Biochemist: What surface does this nanobody cover on its target, the ArnR1-like winged helix-turn-helix domain-containing protein from the TACK group?

The target is: MKKYRSKLKIMSDMLSIIASEGRAGPTKIMYGANLSHERLVRYLNELEERGLIKEVKVEERSFYELTDKGSSFLTELRKLEAFAKAFGVEL

The starting binder is: QVQLVESGGGLVQAGGSLRLSCAASERLSSLYALGWFRQAPGKEREFVAAIKVAGGSTDYADSVKGRFTISRDNNKNTISLQMNSLKPEDTAVYYCAAYGLFARRYTAEEADHWGQGTQVTVSS

The two are predicted to dock like this:
Amino acid sequence: MKKYRSKLKIMSDMLSIIASEGRAGPTKIMYGANLSHERLVRYLNELEERGLIKEVKVEERSFYELTDKGSSFLTELRKLEAFAKAFGVEL
Amino acid sequence: QVQLVESGGGLVQAGGSLRLSCAASERLSSLYALGWFRQAPGKEREFVAAIKVAGGSTDYADSVKGRFTISRDNNKNTISLQMNSLKPEDTAVYYCAAYGLFARRYTAEEADHWGQGTQVTVSS
């Protein structure tokens, strides 16, 4: 049986890593969310385009932080995951 | 591997305009940034402009600021360079370049991929 994460689960994992660190570099996100480099770039671009994260440059290095919208999104997503799990459903 | 193909070069009179295009073989959403460099005969390849894929923020060389505009078209999987008020010193081969997440600056050394180039000639 192959184990696939949904797009939503991948986004949740990435946002959770950023939230726990306050500010996370791409390498931390890549390994923490178990992503290939190509997938990391695609998901970071999507999260940023949707306004869920923002890029912060510190001495020419890229870091990512949650926006207020991103924090709200993660909070609601965690509520949905808990709700679904109460009915025996994994997201 | 990413392939980049430039088009739109040609001969134009000073004061004229040209629009260059760069088509990428992969979705732009798989790249951090794309940009343009140019190289005149006997000179080093120099930065012209770049655009970050997410959010579309731009960066320009001082020598082209206010005259050149970089843009992206996700539907066509391309970036473009609108060049206005062209001068003879803009004559060069123009190259498209792509950058990954770990590039710290838009330098030639940090570009991951290059196109083959398109000639722009500005006559006086």

Structural biologist: Mostly a helical face, with hydrophobic P26, L40, V41 and L44 beside polar N45 and acidic E48 and E49, plus neighbouring strands and a loop carrying E55 and E60. All structures and outcomes here are computed predictions, not measurements. Numbering runs sequentially along each chain, without an antibody scheme.

Biochemist: What does L to Y at position 101 of the binder do?

Structural biologist: In CDR3, L101 rests against the target's L40, V41 and L44. Predicted binding is greatly reduced. Tyrosine reaches Y64 and hydrogen-bonds to N45 but leaves L40, suggesting that its ring fits this hydrophobic patch poorly.

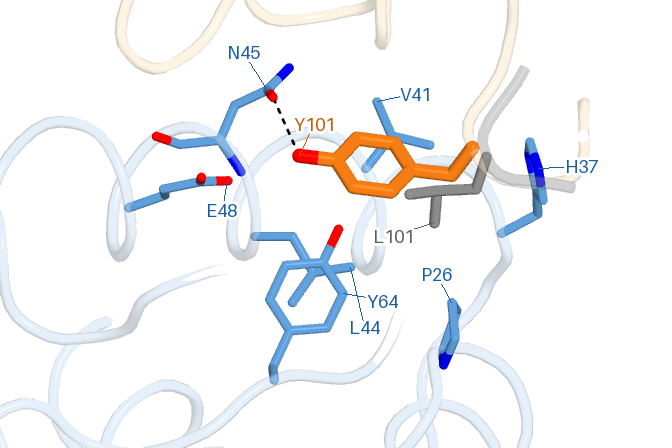
L to Y at position 101, with the old side chain gray, the new one orange, and target residues including V41, L44 and N45 blue. These views use one predicted model apiece and draw its polar contacts as dashes; only those that persist from model to model count as bonds in the text.

Biochemist: And G to Y at position 55?

Structural biologist: This CDR2 glycine hydrogen-bonds through its backbone to the target's E49. The predicted effect is strongly negative. No reliable binding pose emerges; the loop may lack room for a ring.

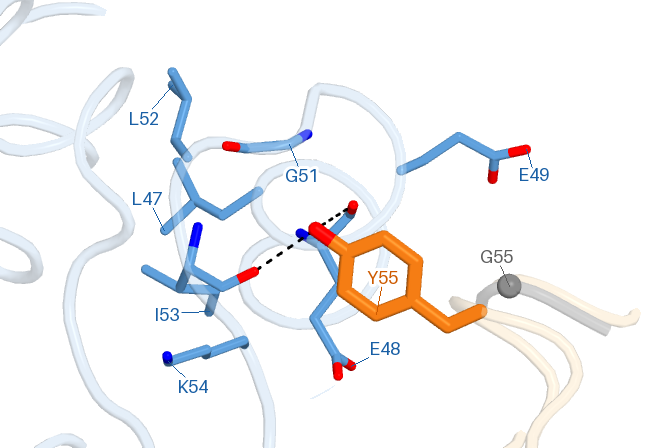
G to Y at position 55, with target E48 and E49.

Biochemist: What about L to S at position 28, L to W at 31, A to N at 54 and G to N at 55 together?

Structural biologist: In CDR1, L28 grazes the target's N45 and L31's backbone bonds to it. A54 lies against target N45 and E48, while G55 bonds to E49. This variant is predicted to weaken binding sharply. Its placement is uncertain, and no single swap can be blamed.

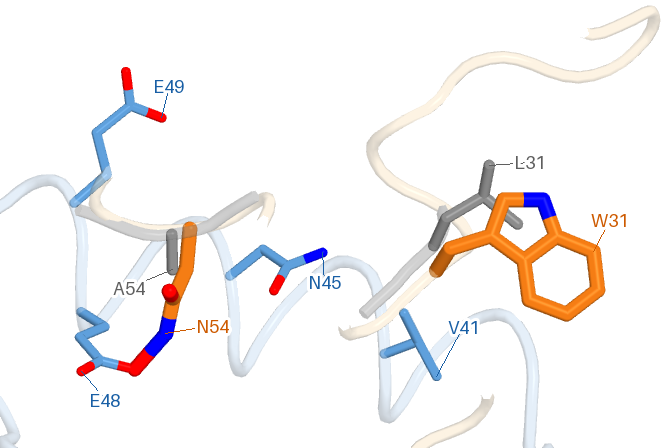
A to N at position 54 and L to W at 31, with target V41, N45 and E48.

Biochemist: And L to I at position 31 alone?

Structural biologist: L31 has that backbone hydrogen bond to the target's N45. Predicted binding is improved, making this the current lead. Isoleucine keeps the same bond, so the contacts don't explain the gain.

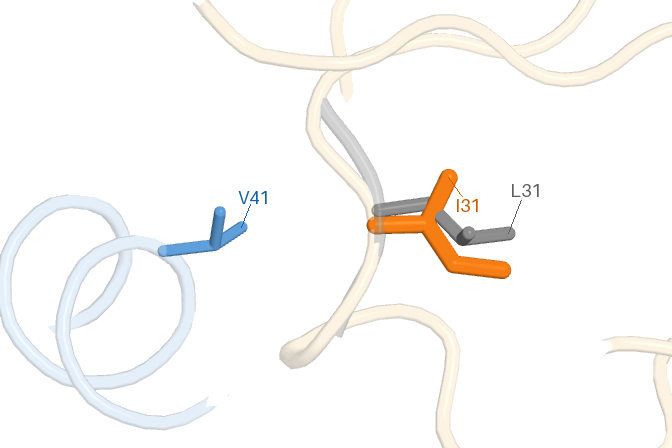
L to I at position 31, with target V41.

Biochemist: How about F to L at position 102?

Structural biologist: F102, in CDR3, sits against the target's P26 and H37. Predicted binding is much reduced. The variant has no dependable pose, perhaps because leucine cannot cover what the broad ring does.

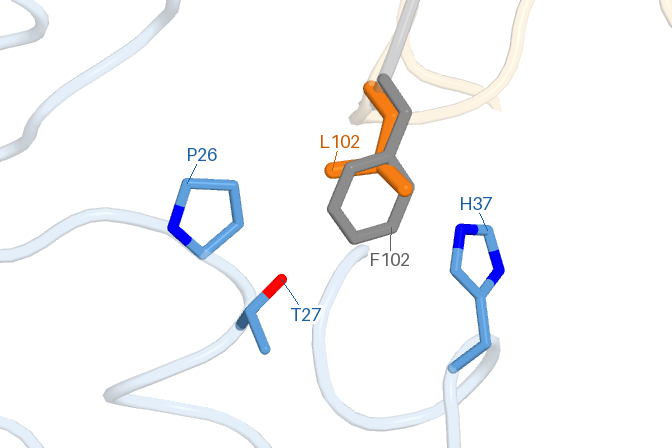
F to L at position 102, laid onto the current lead's pose, with target P26, T27 and H37.

Biochemist: And F to W at position 102?

Structural biologist: From the same P26 and H37 contacts, the predicted effect is positive, and W102 joins I31 in the current lead. Tryptophan keeps both, adds the target's T27 and M30, and hydrogen-bonds to T27. A larger ring with a hydrogen-bond donor probably suits this partly polar patch.

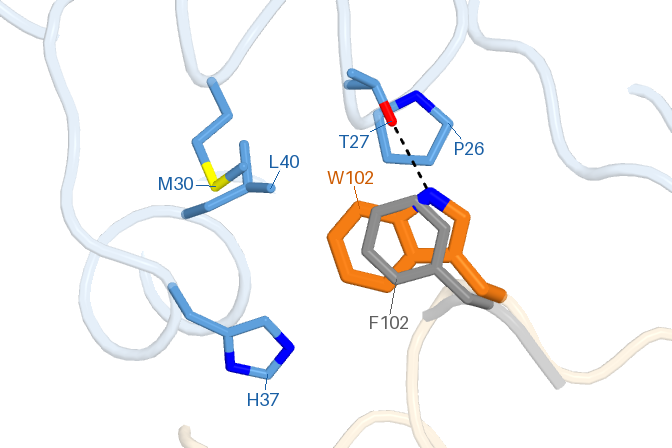
F to W at position 102, with target P26, T27, M30 and H37.

Biochemist: What does S to Q at position 29 do?

Structural biologist: S29, in CDR1, hydrogen-bonds to the target's N45 through its backbone. Predicted binding is essentially unchanged, so serine stays. Glutamine retains the bond, which plausibly needs no particular side chain.

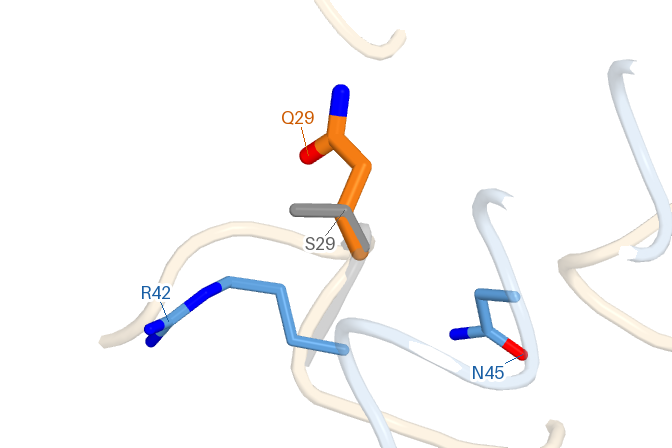
S to Q at position 29, with target R42 and N45.

Biochemist: Take L to Y at position 28, I to V at 31, K to N at 52 and A to H at 54.

Structural biologist: L28, I31 and A54 all meet the target's N45, A54 also touches E48, and K52 forms salt bridges with E48 and E55. Predicted binding is severely reduced, with no trustworthy pose. Lost charge or crowding at 54 could contribute, but neither is isolated.

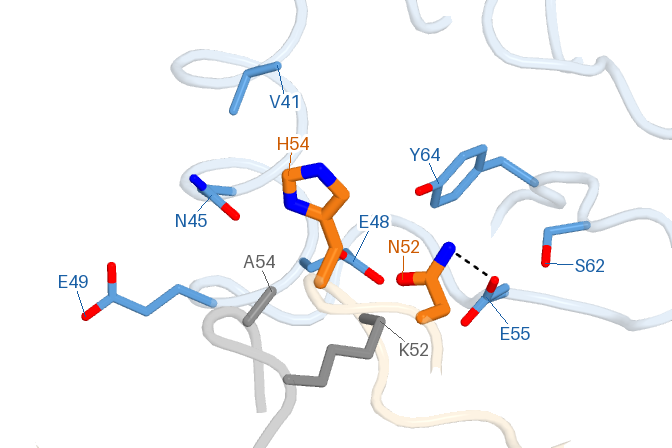
A to H at position 54 and K to N at 52, with target N45, E48 and E55.

Biochemist: What about A to R at position 103?

Structural biologist: A103, in CDR3, only brushes the target's K57 and E60. The swap is predicted to weaken binding greatly. Arginine finds no stable partner, while the binder's L101 trades target P26, L40 and V41 for H37. The loop seems to shift off its hydrophobic seat.

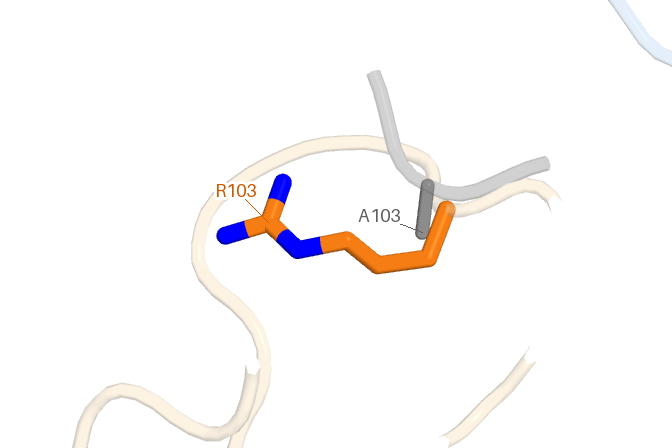
A to R at position 103, with no target residue near enough to draw.

Biochemist: And S to Y at position 29, S to W at 30, A to N at 103 and R to N at 105?

Structural biologist: S29 and S30 hydrogen-bond to the target's N45 and E38, respectively. A103 skims K57 and E60, and R105 forms a salt bridge with E60. The predicted effect is heavily negative. No pose is reliable; bulk in CDR1 is one possible cause among several.

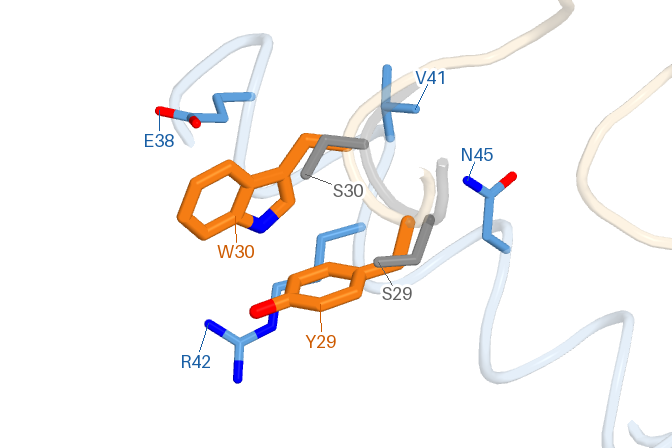
S to W at position 30 and S to Y at 29, with target E38, R42 and N45.

Biochemist: What of A to G at position 54, L to P at 101, A to R at 103 and R to G at 105?

Structural biologist: A54 contacts the target's N45 and E48, and L101 covers P26, L40, V41 and L44. A103 grazes K57 and E60, while R105 pairs with E60. The combination is predicted to strengthen binding and becomes the current lead.

P101 keeps P26, V41 and L44 and adds a backbone hydrogen bond to target S62. R103 forms a salt bridge with E55, a hydrogen bond to S62 and a backbone bond to K57, despite that lysine's like charge. G54 touches only lightly, and G105 has no lasting contact. The binder's Y32 moves from E55 to L44, E48 and Y64. Proline may shape the loop so that arginine, harmful alone, finds partners, but no swap earns separate credit.

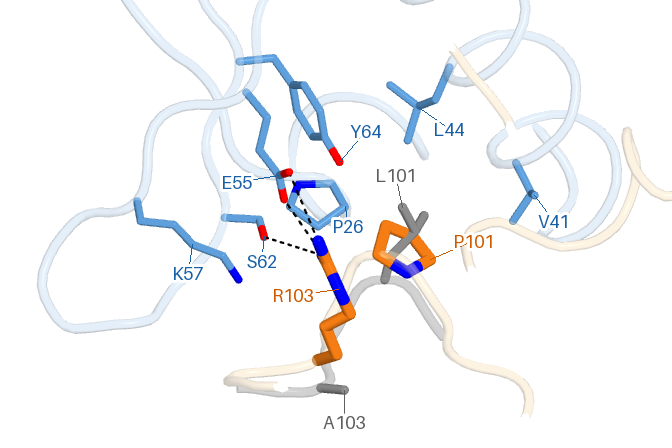
L to P at position 101 and A to R at 103, with target V41, E55, K57 and S62.

Biochemist: How does G to L at position 54 fare?

Structural biologist: G54 lightly touches the target's N45, E48 and E49. Predicted binding is sharply reduced. No convincing pose appears, probably because leucine is too large so near the helix.

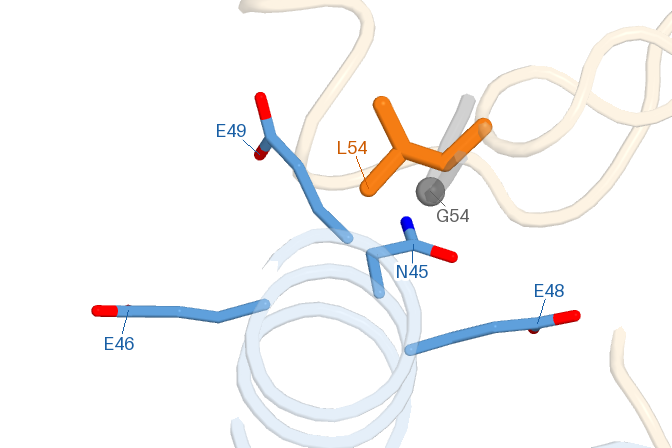
G to L at position 54, with target N45, E48 and E49.

Biochemist: And L to N at position 28?

Structural biologist: L28 makes only glancing contact with target N45. The predicted effect is about neutral, so leucine stays. Asparagine has no consistent partner. Elsewhere, the binder's S29 loses its N45 bond, while its Y32 settles against E48 and its K76 pairs with E49, changes that may balance out.

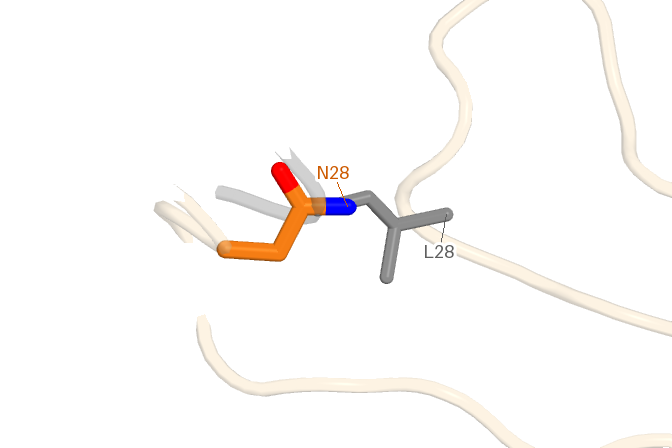
L to N at position 28, with no target residue within drawing range.

Biochemist: What about G to D at position 54?

Structural biologist: Again, glycine just skirts the target's N45, E48 and E49. The predicted effect is strongly negative, and the pose is unresolved. Aspartate adds bulk, as leucine does, and likely also repels the glutamates.

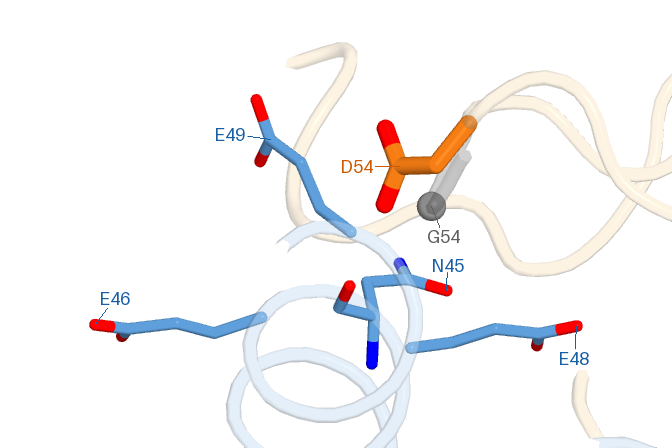
G to D at position 54, with target E46, E48 and E49.

Biochemist: And G to A at position 55?

Structural biologist: G55 has its backbone bond to target E49. Predicted binding is roughly unchanged, and glycine stays. Alanine leans on E48, as does the binder's Y32. G54 and R104 gain backbone bonds to target N45 and K57, but framework R72 loses its salt bridge to E49. A methyl apparently fits where a ring does not.

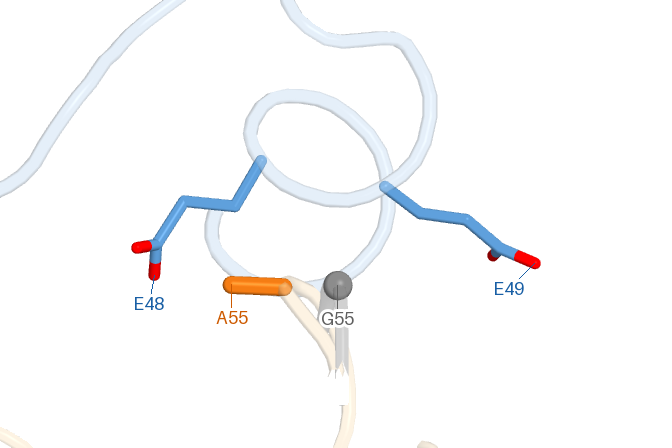
G to A at position 55, with target E48 and E49.

Biochemist: Consider I to P at position 31, Y to K at 32, V to H at 53 and P to M at 101.

Structural biologist: I31 and V53 meet the target's N45; Y32 engages L44, E48 and Y64; P101 contacts P26, V41, L44 and S62. Predicted binding is greatly reduced, without a credible pose. Disturbing all three loops may be too much, though the swaps' effects cannot be separated.

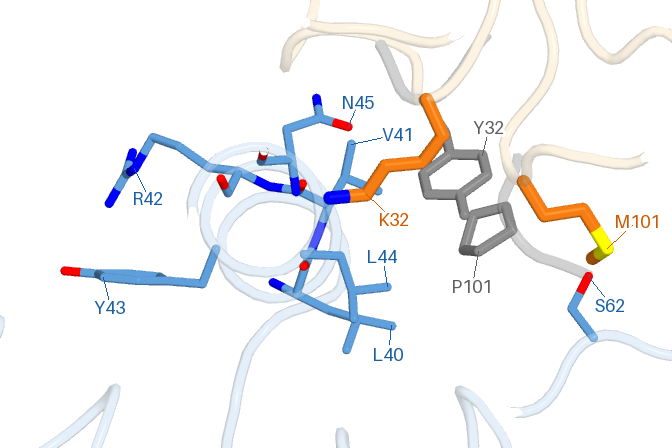
Y to K at position 32 and P to M at 101, laid onto the current lead's pose, with target V41, L44 and S62.

Biochemist: And S to D at position 29?

Structural biologist: S29 has its backbone bond to target N45. Predicted binding is about the same, so the current lead stands. Aspartate keeps that bond and the binder's G54 gains one to N45. Again, the side chain seems to matter little.

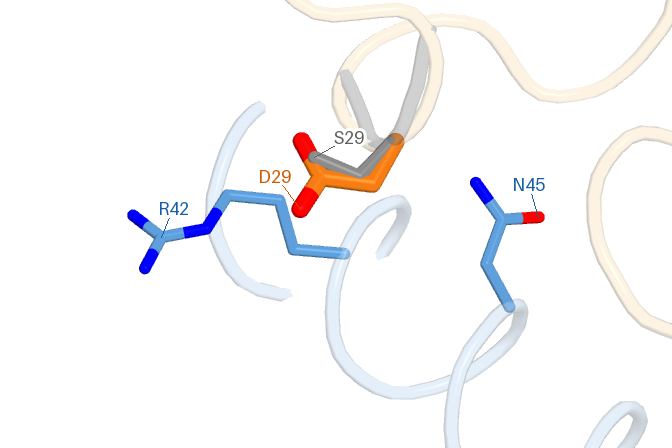
S to D at position 29, with target R42 and N45.

Biochemist: Which design is best overall?

Structural biologist: The current lead, carrying I31, G54, P101, W102, R103 and G105. Predicted binding is greatly improved over the start, and the interface is modelled with confidence.

Its sequence is: QVQLVESGGGLVQAGGSLRLSCAASERLSSIYALGWFRQAPGKEREFVAAIKVGGGSTDYADSVKGRFTISRDNNKNTISLQMNSLKPEDTAVYYCAAYGPWRRGYTAEEADHWGQGTQVTVSS

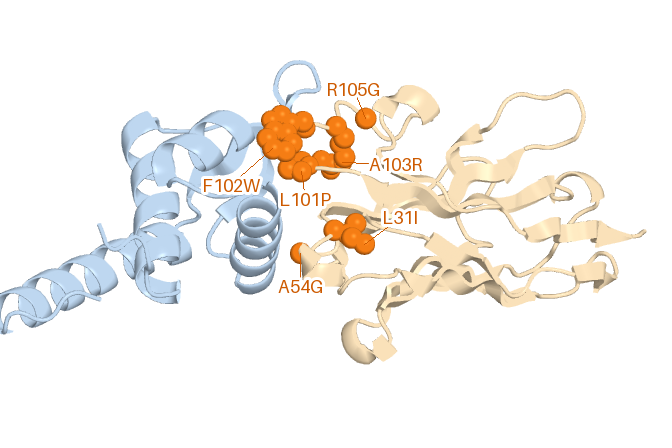
The final complex, with the target pale blue, the binder pale orange and side chains that differ from the start as orange spheres.

Biochemist: So what does this target want from a binder?

Structural biologist: The predictions favor a large aromatic at 102, tryptophan especially, against the target's P26, T27, M30 and H37, and a compact nonpolar residue at 101 over V41 and L44. The binder's K52, R72 and R103 supply positive charge for target E48, E49 and E55, though R103 is favored only alongside G54, P101 and G105. In CDR1, Y32 combines packing with hydrogen bonding, isoleucine is preferred to leucine at 31, and backbone bonds hold target N45, while 28 and 29 tolerate the polar single swaps tried.

They also favor keeping 54 and 55 tiny, and avoiding bulk there, negative charge at 54, tyrosine at 101 and leucine at 102.